# Designing a Minibinder Against an Acidic Surface Helix of Macrocin O-Methyltransferase

The residue that gives this site its character is an aspartate on a surface helix of the target, with a glutamate one helical turn further along. The target is macrocin O-methyltransferase from Planctomycetaceae, and the binder is a 90-residue minibinder built from three helices. Every structure and every binding outcome in this document is a computational prediction, not a measured value. Whether any of these designs really binds is unknown.

Target sequence: MGTGFLPDDVLGDMLNELINVPGDFAEVGVFRGALFKRLVAVAQVLKRKVHAFDSFVGMAEPTEHDHGLYKKGELSSGGVENFRKIILDSIKKHRDLAQAAQQNVGVLPGEILDDCFELWEGFVPECLEACPVNQFAFIYIDLDHHDPTHQALEWAWPRLAPGGLLGFDDYFPGREKLASPPIDRFLEKEVSNLHVLHLSNNQLFIRKRMLVAAKKNVA

Starting binder sequence: MEEELRELQRAFNAYVREVRRLRRRRAGRLSRRENRRIQRKFDAFNDAAEDYLRALRRGDEADIDEAQIEFLRRLLELRRELRDLFDADR

Co-folded model of the target and the binder:
Amino acid sequence: MGTGFLPDDVLGDMLNELINVPGDFAEVGVFRGALFKRLVAVAQVLKRKVHAFDSFVGMAEPTEHDHGLYKKGELSSGGVENFRKIILDSIKKHRDLAQAAQQNVGVLPGEILDDCFELWEGFVPECLEACPVNQFAFIYIDLDHHDPTHQALEWAWPRLAPGGLLGFDDYFPGREKLASPPIDRFLEKEVSNLHVLHLSNNQLFIRKRMLVAAKKNVA
Amino acid sequence: MEEELRELQRAFNAYVREVRRLRRRRAGRLSRRENRRIQRKFDAFNDAAEDYLRALRRGDEADIDEAQIEFLRRLLELRRELRDLFDADR
């Protein structure tokens, strides 16, 4: 796995905090589905729908902001139907392993929902605009390039529920990953409306602050 | 809560290590004045991160809010300086 994602227990702890936060899960930019498979597994336990947004045919033509990081077509998943098959095979494999191991896996046999995920084919922003869902508990953005990261942020923030989590890949110090400047401008703009939950050499996770005045006064 | 704070501390430490790595890779390309400027911002970030972790441990929401705003401000100042100093490699 070439992504360097959080250990399973840390990601699981973050996602467990979403039990009482309404909304679906989303990943914008899924590549070959390493994180998406994990999100689907957790969302089945939590009875949530998970959305993937990707061209499934690789990167769009880079702009001058991107400094040649990736060429058009790189990071292809081999098409949306191939990706769907990969996810369905992963769901089936986890079900089969749970049955063989007497069900110590987090996904329960017989309760796996075939329609627990949706795939939105296209480039950002068009694939985002196609989705009618307006409330998410968790959104992860992994687009590598400047303009699509900015556009995904503009789409994501108003659709993230208070208390929800927003994660970013490619949050390195310096300029080596070109998604960072729009993320930094966003953080500056929203500095009083979020909490930082994780900051590493390649990932950032934040929580959208709850509105204190709108909180229910009943315990 | 203690486990979540230890994970955040480890994440901050990893970020600090990557900044140090970037600086070492580019050390010969910066003037003494530039190195002092980035060192001051690096130190301010570390101090703010420590203050944020301390505020989280105490649990006072007003202190947490204040410490996080300062942490983000210092983080963004450091990142802007890193980008400014290293964009000359374009």
């Amino acid at each position: 796995m070439g992504t360097g994602f959080l250990p399973d227990d840390v990601l699981g702890d973050m996602l467990n905090e979403l039990i009482n936060v309404p909304g679906d899960f989303a990943e914008v930019g899924v590549f070959r589905g390493a994180l998406f498979k994990r999100l689907v597994a957790v969302a089945q336990v939590l009875k949530r729908k998970v959305h993937a947004f990707d061209s499934f045919v690789g990167m769009a033509e880079p702009t001058e902001h991107d400094h040649g990081l990736y060429k058009k077509g790189e990071l292809s998943s081999g098409g949306v139907e191939n990706f769907r098959k990969i996810i369905l095979d992963s769901i089936k494999k986890h079900r089969d392993l749970a049955q063989a191991a007497q069900q110590n896996v987090g996904v329960l046999p017989g309760e796996i929902l075939d329609d627990c995920f949706e795939l939105w084919e296209g480039f950002v922003p068009e694939c985002l605009e196609a989705c009618p869902v307006n409330q998410f508990a968790f959104i992860y953005i992994d687009l590598d390039h400047h303009d699509p990261t900015h556009q995904a942020l503009e789409w994501a923030w108003p659709r993230l529920a208070p208390g929800g989590l927003l994660g970013f890949d490619d949050y390195f110090p310096g300029r080596e990953k070109l998604a960072s400047p729009p993320i930094d401008r966003f953080l500056e703009k929203e500095v009083s409306n979020l909490h930082v939950l994780h900051l590493s050499n390649n990932q950032l996770f934040i929580r959208k602050r709850m509105l204190v005045a709108a909180k229910k006064n009943v315990a | 809560m203690e486990e979540e704070l230890r994970e955040l501390q480890r994440a901050f430490n990893a970020y600090v290590r990557e900044v140090r790595r970037l600086r070492r890779r580019r050390a010969g390309r910066l003037s003494r004045r530039e190195n002092r400027r980035i060192q001051r911002k690096f130190d301010a970030f570390n101090d703010a991160a420590e203050d944020y972790l301390r505020a989280l441990r105490r649990g006072d929401e007003a202190d947490i809010d204040e410490a996080q705003i300062e942490f983000l401000r210092r983080l963004l100042e450091l990142r802007r300086e890193l980008r400014d100093l290293f964009d000359a490699d374009r």

The aspartate is D184 and the glutamate is E188, with the nonpolar L187 between them. Beside this helix the target offers a loop from Y171 to E176, which includes P173 and G174, and a strand from L194 to S200, which presents V196 and L199 as well as exposed backbone. Two more acidic residues, D13 and E17, lie on another target helix, and R209 adds a positive charge. The site therefore mixes charged and nonpolar surface.

## 1. F71M/L76P

Both mutations fell on binder helix 3. F71 had packed against the target's V196, and L76 against D184, L187 and E188. The modeled complex suggested that F71M/L76P, versus the best design so far, loosened binding to the target by a large margin, so the starting design stood. The model found no dependable placement for the variant, leaving no new contacts to read. Proline tends to break helices, which probably hurt at position 76, but the pair cannot show how much M71 contributed.

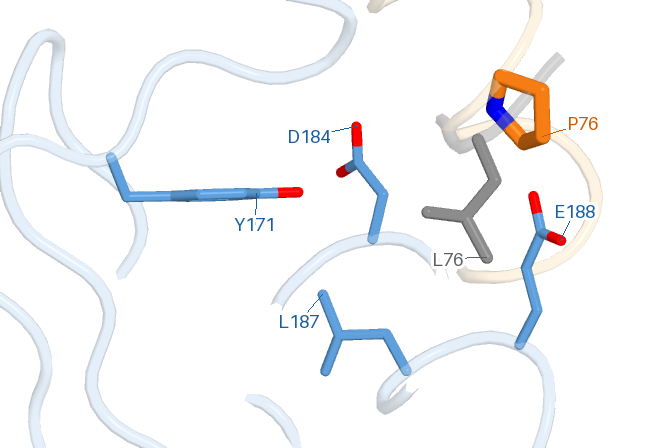
Close-up of L76P, with the old side chain in gray, the new one in orange and the target's Y171, D184, L187 and E188 in blue. Only one of the repeated predictions is pictured each time, with dashes for its possible hydrogen bonds; only those that persist from model to model count as bonds in the text.

## 2. F71N

This variant changed F71 alone, again from the starting design, where the phenylalanine packed on the target's V196. It was through F71N that the binder was modified, and its predicted affinity for the target fell steeply. The mutation was not kept. Once more the model gave no trustworthy pose. The likely reason is polarity: asparagine is smaller and polar, and a poor replacement for an aromatic ring against valine.

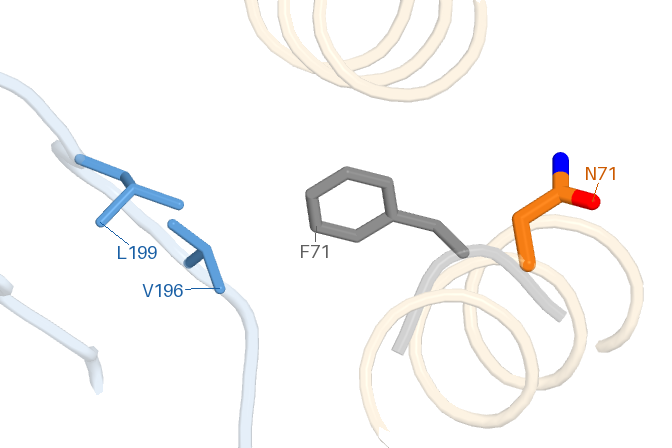
Close-up of F71N, with the target's V196 and L199.

## 3. A11M/V19I

Here both mutations sat on binder helix 1. A11 had touched the target's H198 and L199, and V19 had packed on P173. Versus the best design so far, A11M/V19I was predicted to bind worse, and the starting design was retained. The binder shifted in the model. M11 kept L199 but lost H198, I19 had no lasting contact, and F12 came away from L199, while Q68 gained a hydrogen bond to R209. Both new side chains were larger, so crowding may have forced the shift, though the two effects were not separated.

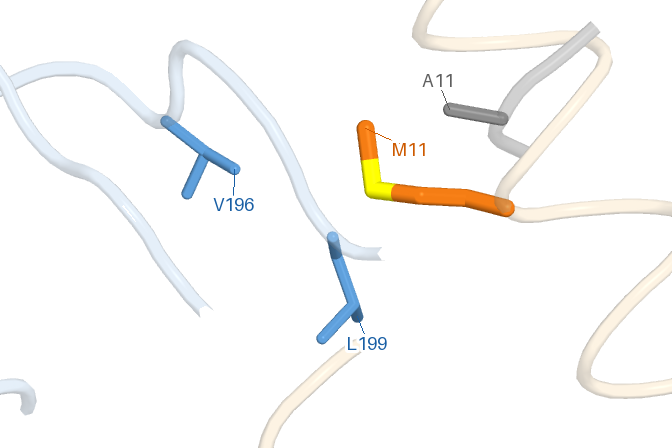
Close-up of A11M, with the old binder laid onto the new pose and the target's V196 and L199 shown.

## 4. R79V

R79, on binder helix 3, had the richest set of contacts in the starting design: hydrogen bonds to the target's Y171, S180 and the backbone of F172, and a salt bridge with D184. The R79V variant was expected to bind the target far less tightly than the best design so far, and was dropped. No reliable pose emerged. Valine has neither charge nor hydrogen-bonding groups in its side chain, so it probably could not make up for those polar contacts.

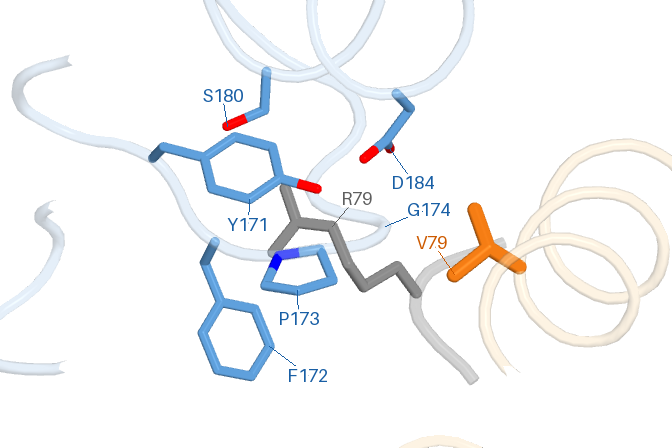
Close-up of R79V, with the target's Y171, F172, P173, G174, S180 and D184.

## 5. Y15F/Q68Y

Y15, on helix 1, had packed on the target's P173 and L199. Q68, on helix 3, had used its side chain to hydrogen-bond to the backbone of L194 and V196, and had rested on H195. The modeled complex suggested that Y15F/Q68Y, versus the best design so far, greatly loosened binding to the target; the starting design remained in place. The model could not place the variant with confidence. Tyrosine is much bulkier than glutamine and may not have fitted against the strand, but Y15F changed at the same time and the blame cannot be divided.

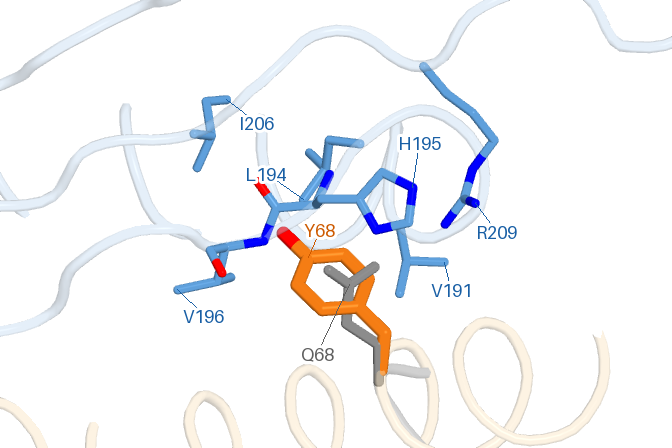
Close-up of Q68Y, with the variant laid onto the earlier design's pose and the target's V191, L194, H195, V196, I206 and R209 shown.

## 6. A14L/R79E

A14, on helix 1, had only grazed the target's N201, whereas R79 still held its salt bridge with D184 and its hydrogen bonds around the loop. It was through A14L/R79E that the binder was modified, and its predicted affinity for the target fell by a large margin. Neither mutation was carried forward, and no dependable pose was found. A glutamate at 79 would have set negative charge against D184, a probable cause of trouble, though A14L was not tested apart from it.

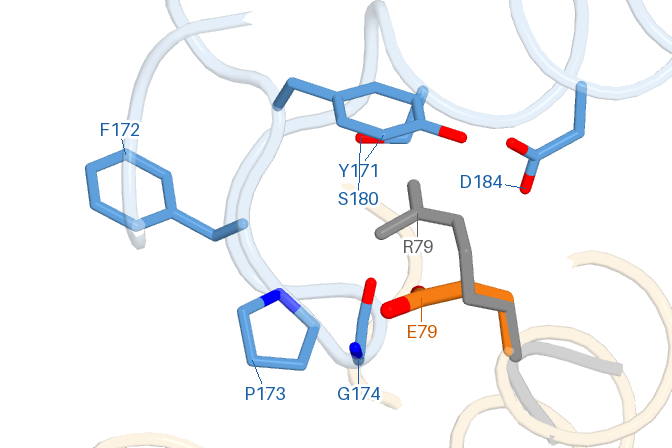
Close-up of R79E, with the variant laid onto the earlier design's pose and the target's Y171, F172, P173, G174, S180 and D184 shown.

## 7. Y52F/R58D

Both positions lay on binder helix 2. The side chain of Y52 had hydrogen-bonded to the backbone of the target's V196, and R58 had made no lasting contact. Versus the best design so far, Y52F/R58D was predicted to bind better, and both mutations were carried forward. F52 packed on V196 in place of the hydrogen bond, and D58 still touched nothing. Elsewhere, E7 gained contacts with the target's D8, including a hydrogen bond to its backbone, despite the like charge. A nonpolar ring plausibly suits valine, but the pair was never split.

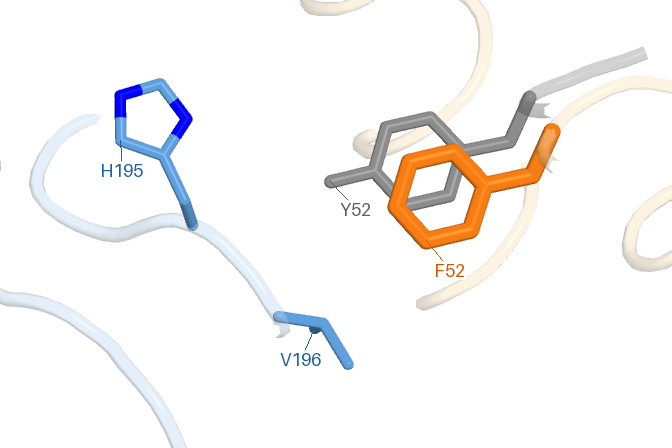
Close-up of Y52F, with the target's H195 and V196.

## 8. V19E/F52Y/R80I

In the new best design, V19 packed on the target's P173, F52 on V196, and R80, on helix 3, formed a salt bridge with E188. The V19E/F52Y/R80I variant was expected to bind the target far less tightly than the best design so far, which stayed unchanged. The model offered no reliable pose. V19E put a charge where a nonpolar side chain had met proline, and R80I removed a positive charge facing E188. Either could have contributed; the starting design had carried Y52, so that reversal alone seems an unlikely explanation.

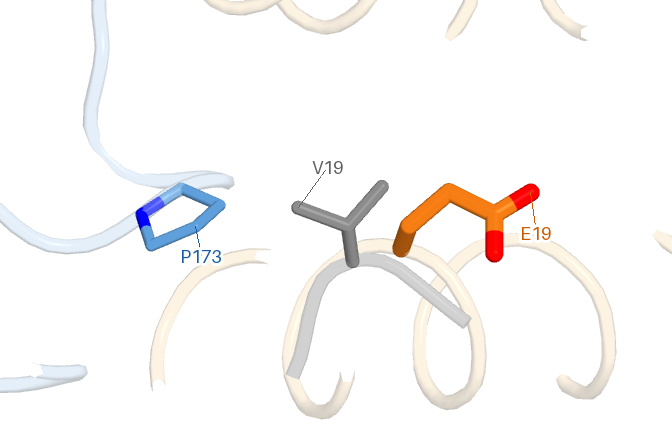
Close-up of V19E, with the variant laid onto the earlier design's pose and the target's P173 shown.

## 9. E7R

E7, on helix 1, sat beside the target's D8 and D9, like charge near like charge, yet its side chain also hydrogen-bonded to their backbone. The modeled complex suggested that E7R, versus the best design so far, loosened binding to the target, and E7 was kept. R7 rested on D9 alone. L8 gained contact with L197, but A11, F12 and A14 lost theirs with S200, L199 and N201. Charge by itself would have favored arginine here, so it does not explain the result; the lost contacts nearby may be part of the answer.

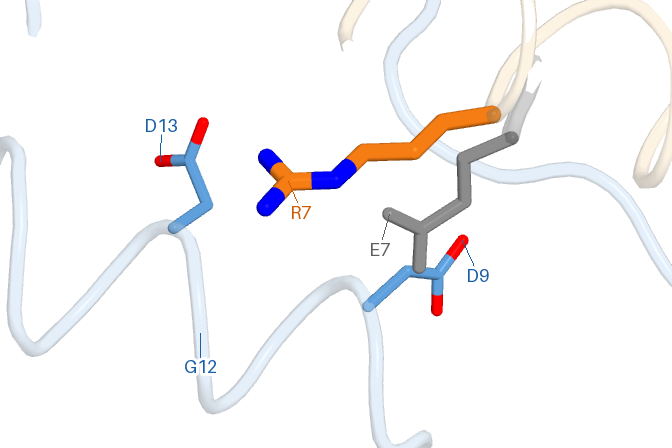
Close-up of E7R, with the old binder laid onto the new pose and the target's D9, G12 and D13 shown.

## 10. A11S/E18Q

Both mutations were on helix 1, where A11 touched the target's S200 and E18 packed on P173. It was through A11S/E18Q that the binder was modified, and its predicted affinity for the target held about steady. The best design so far was left as it was, with neither mutation adopted. S11 used its side chain to hydrogen-bond to the backbone of L199, and Q18 kept P173 while adding a hydrogen bond to N202. E7, however, lost its contacts with D8, so gains and losses may have offset each other.

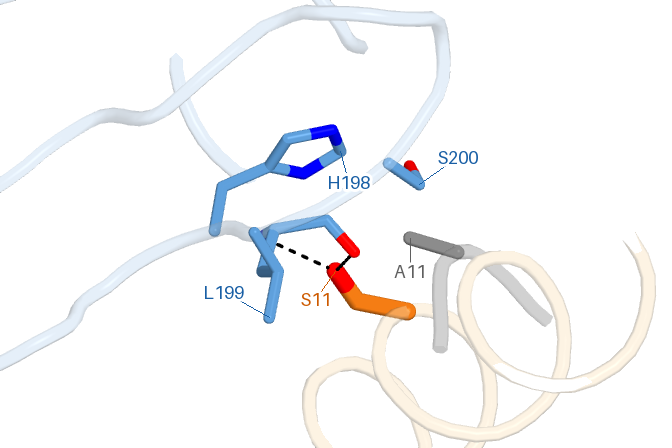
Close-up of A11S, with the target's H198, L199 and S200.

## 11. F71Y

F71 now packed on both V196 and L199 of the target. Versus the best design so far, F71Y was predicted to bind far worse, and the phenylalanine stayed. This time there was a pose to examine: Y71 kept V196 but lost L199, and E7 again lost D8. Tyrosine keeps the aromatic ring and adds a hydroxyl, so the extra polarity probably sat badly among these nonpolar side chains. The few contacts lost hardly account for so large a drop.

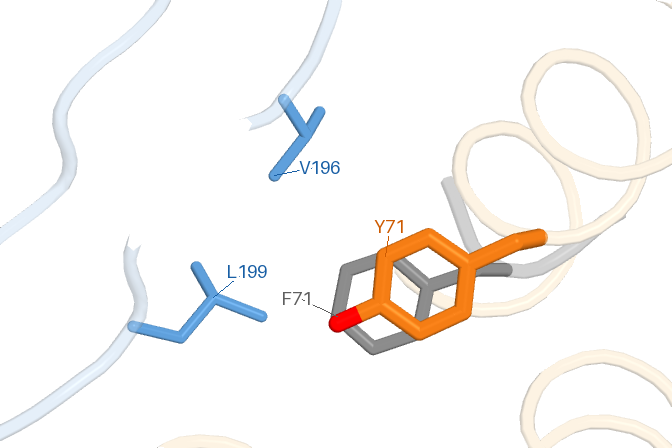
Close-up of F71Y, with the target's V196 and L199.

## 12. L76E/R80L

These two helix 3 positions both faced the acidic helix of the target. L76 packed on D184, L187 and E188, and R80 formed a salt bridge with E188. The L76E/R80L variant was expected to bind the target far less tightly than the best design so far, and neither mutation was kept. No dependable pose appeared. The pair added a negative charge and removed a positive one beside D184 and E188, so repulsion is the likely reason, with the two shares unresolved.

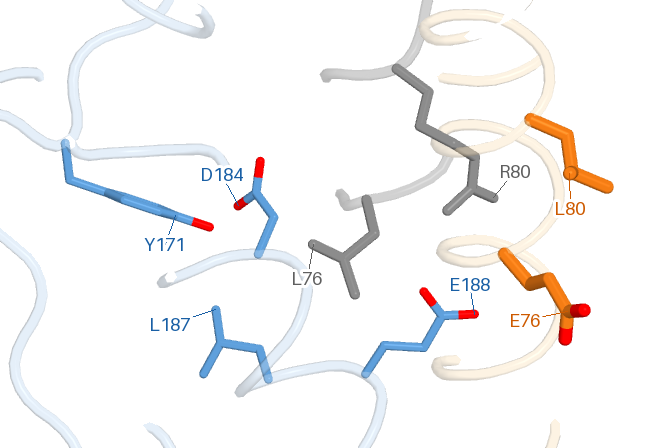
Close-up of L76E and R80L, with the variant laid onto the earlier design's pose and the target's Y171, D184, L187 and E188 shown.

## 13. E18Q/Q68S/D87S

E18 packed on the target's P173. Q68 hydrogen-bonded through its side chain to the backbone of L194 and V196, and packed on H195 and V196. D87, in a binder loop, had no lasting contact. The modeled complex suggested that E18Q/Q68S/D87S, versus the best design so far, tightened binding to the target, and all three mutations were carried forward. Q18 touched P173 and N201, S68 kept the hydrogen bond to L194 but not the one to V196, and the backbone of S87 hydrogen-bonded to the target's K177. L22, I69 and L72 gained contacts with G174, S192 and L194. The smaller serine may have allowed a closer fit, but no single mutation can claim the gain.

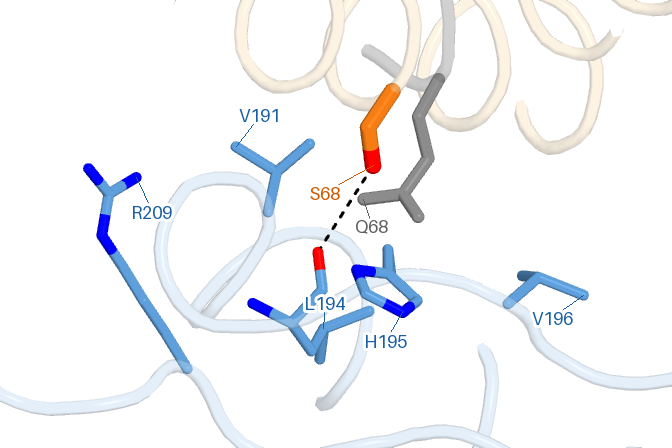
Close-up of Q68S, with the target's V191, L194, H195, V196 and R209.

## 14. F12M/R79K/D89Y

F12, on helix 1, packed on the target's L199. R79 hydrogen-bonded to Y171 and S180 and formed salt bridges with E176 and D184, while D89, near the binder's end, touched nothing steadily. It was through F12M/R79K/D89Y that the binder was modified, and its predicted affinity for the target fell. The best design so far was retained. K79 kept Y171 and the salt bridge with D184 but lost S180 and E176. M12 moved to P173, Y15 lost both P173 and L199, Y89 stayed idle, and the whole pose shifted. Lysine keeps the charge but has fewer hydrogen-bonding groups than arginine, which may explain part of the loss.

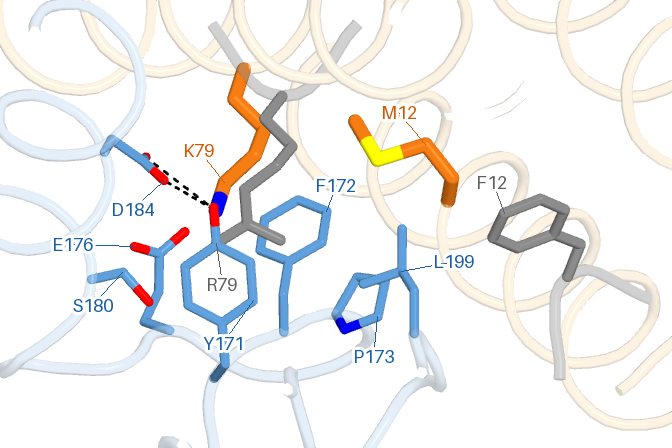
Close-up of R79K and F12M, with the target's Y171, F172, P173, E176, S180, D184 and L199.

## 15. A11S

This variant made A11S alone, now in a binder already carrying Q18, S68 and S87. The alanine had only brushed the target's H198, L199 and S200. Versus the best design so far, A11S was predicted to bind better, and it was carried forward. S11 packed on H198, and its side chain hydrogen-bonded to the backbone of L199. Q18 gained a hydrogen bond to N202 and R79 one to the backbone of F172, while R80 lost its salt bridge with E188. A small polar side chain probably suits this exposed strand backbone, and here the gain can be assigned to the one mutation.

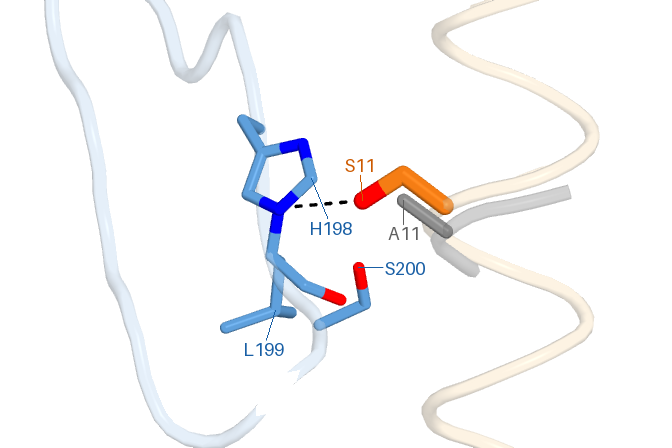
Close-up of A11S, with the target's H198, L199 and S200.

## 16. Q18R/I69V/L75N

Q18 packed on the target's P173 and hydrogen-bonded to N202. On helix 3, I69 packed on V191 and S192, and L75 on L199. The Q18R/I69V/L75N variant was expected to bind the target far less tightly than the best design so far, and none of the three was kept. R18 sat near the like-charged R175, V69 scarcely reached V191, and N75 exchanged L199 for a hydrogen bond to Y171. L8 and F12 lost L197 and L199, and S68 lost its hydrogen bond to L194. Reduced nonpolar contact is a plausible cause, but the three mutations were not separated.

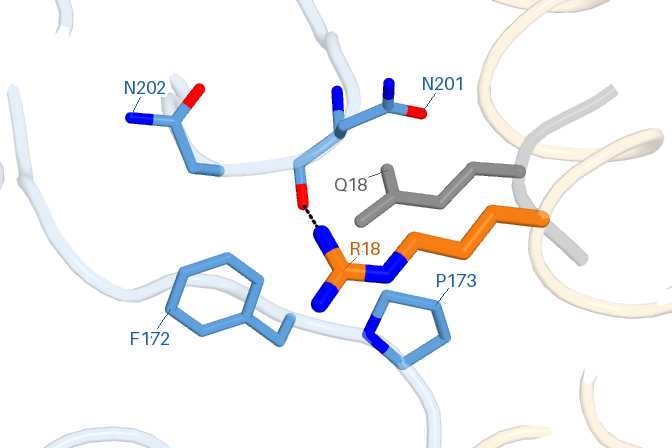
Close-up of Q18R, with the target's F172, P173, N201 and N202.

## The best design overall

The overall best was the A11S variant, which carried A11S, E18Q, Y52F, R58D, Q68S and D87S relative to the start. It was predicted to bind far better than the starting design, and its modeled interface was a confident one.

Final binder sequence: MEEELRELQRSFNAYVRQVRRLRRRRAGRLSRRENRRIQRKFDAFNDAAEDFLRALRDGDEADIDEASIEFLRRLLELRRELRDLFSADR

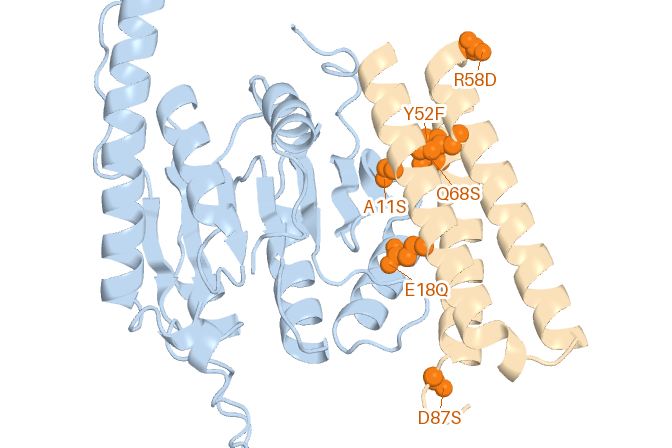
The whole final complex, with the target in pale blue, the binder in pale orange and the side chains that differ from the start as orange spheres.

## What this target wants from a binder

The predictions favored a binder whose helices 1 and 3 carried most of the interface. Position 79 had the clearest demand: an arginine to meet D184, Y171 and the backbone of F172. Valine alone was predicted to be far worse, and the variants with glutamate or lysine also lost ground, though those had companions. R83 added a second positive charge near D184 and E176. R80 looked less essential, since the best design lost its salt bridge with E188 and still improved.

Position 71 favored phenylalanine against V196. Asparagine and tyrosine each failed alone in the predictions, which argues against adding polarity there. Position 76 favored leucine beside L187, although proline and glutamate were tried only in company. L75, I69 and F12 supplied further nonpolar contacts worth preserving, on similarly shared evidence.

Along the strand, small polar side chains did well in the predictions. Serine at 11 reached the backbone of L199, and helped when tested alone in the later background. Serine at 68 kept a hydrogen bond to L194 within a successful group. The variants that put methionine at 11 or tyrosine at 68 fared worse, though each carried a second mutation. Glutamine at 18 could touch P173 and N202, but its own contribution remained unproven.

What the predictions advised against was polarity at position 71 and, with less certainty, negative charge facing D184 and E188 and bulk against the strand. They also cautioned against designing by charge alone: E7 sat near acidic target residues, yet reversing its charge was predicted to weaken binding.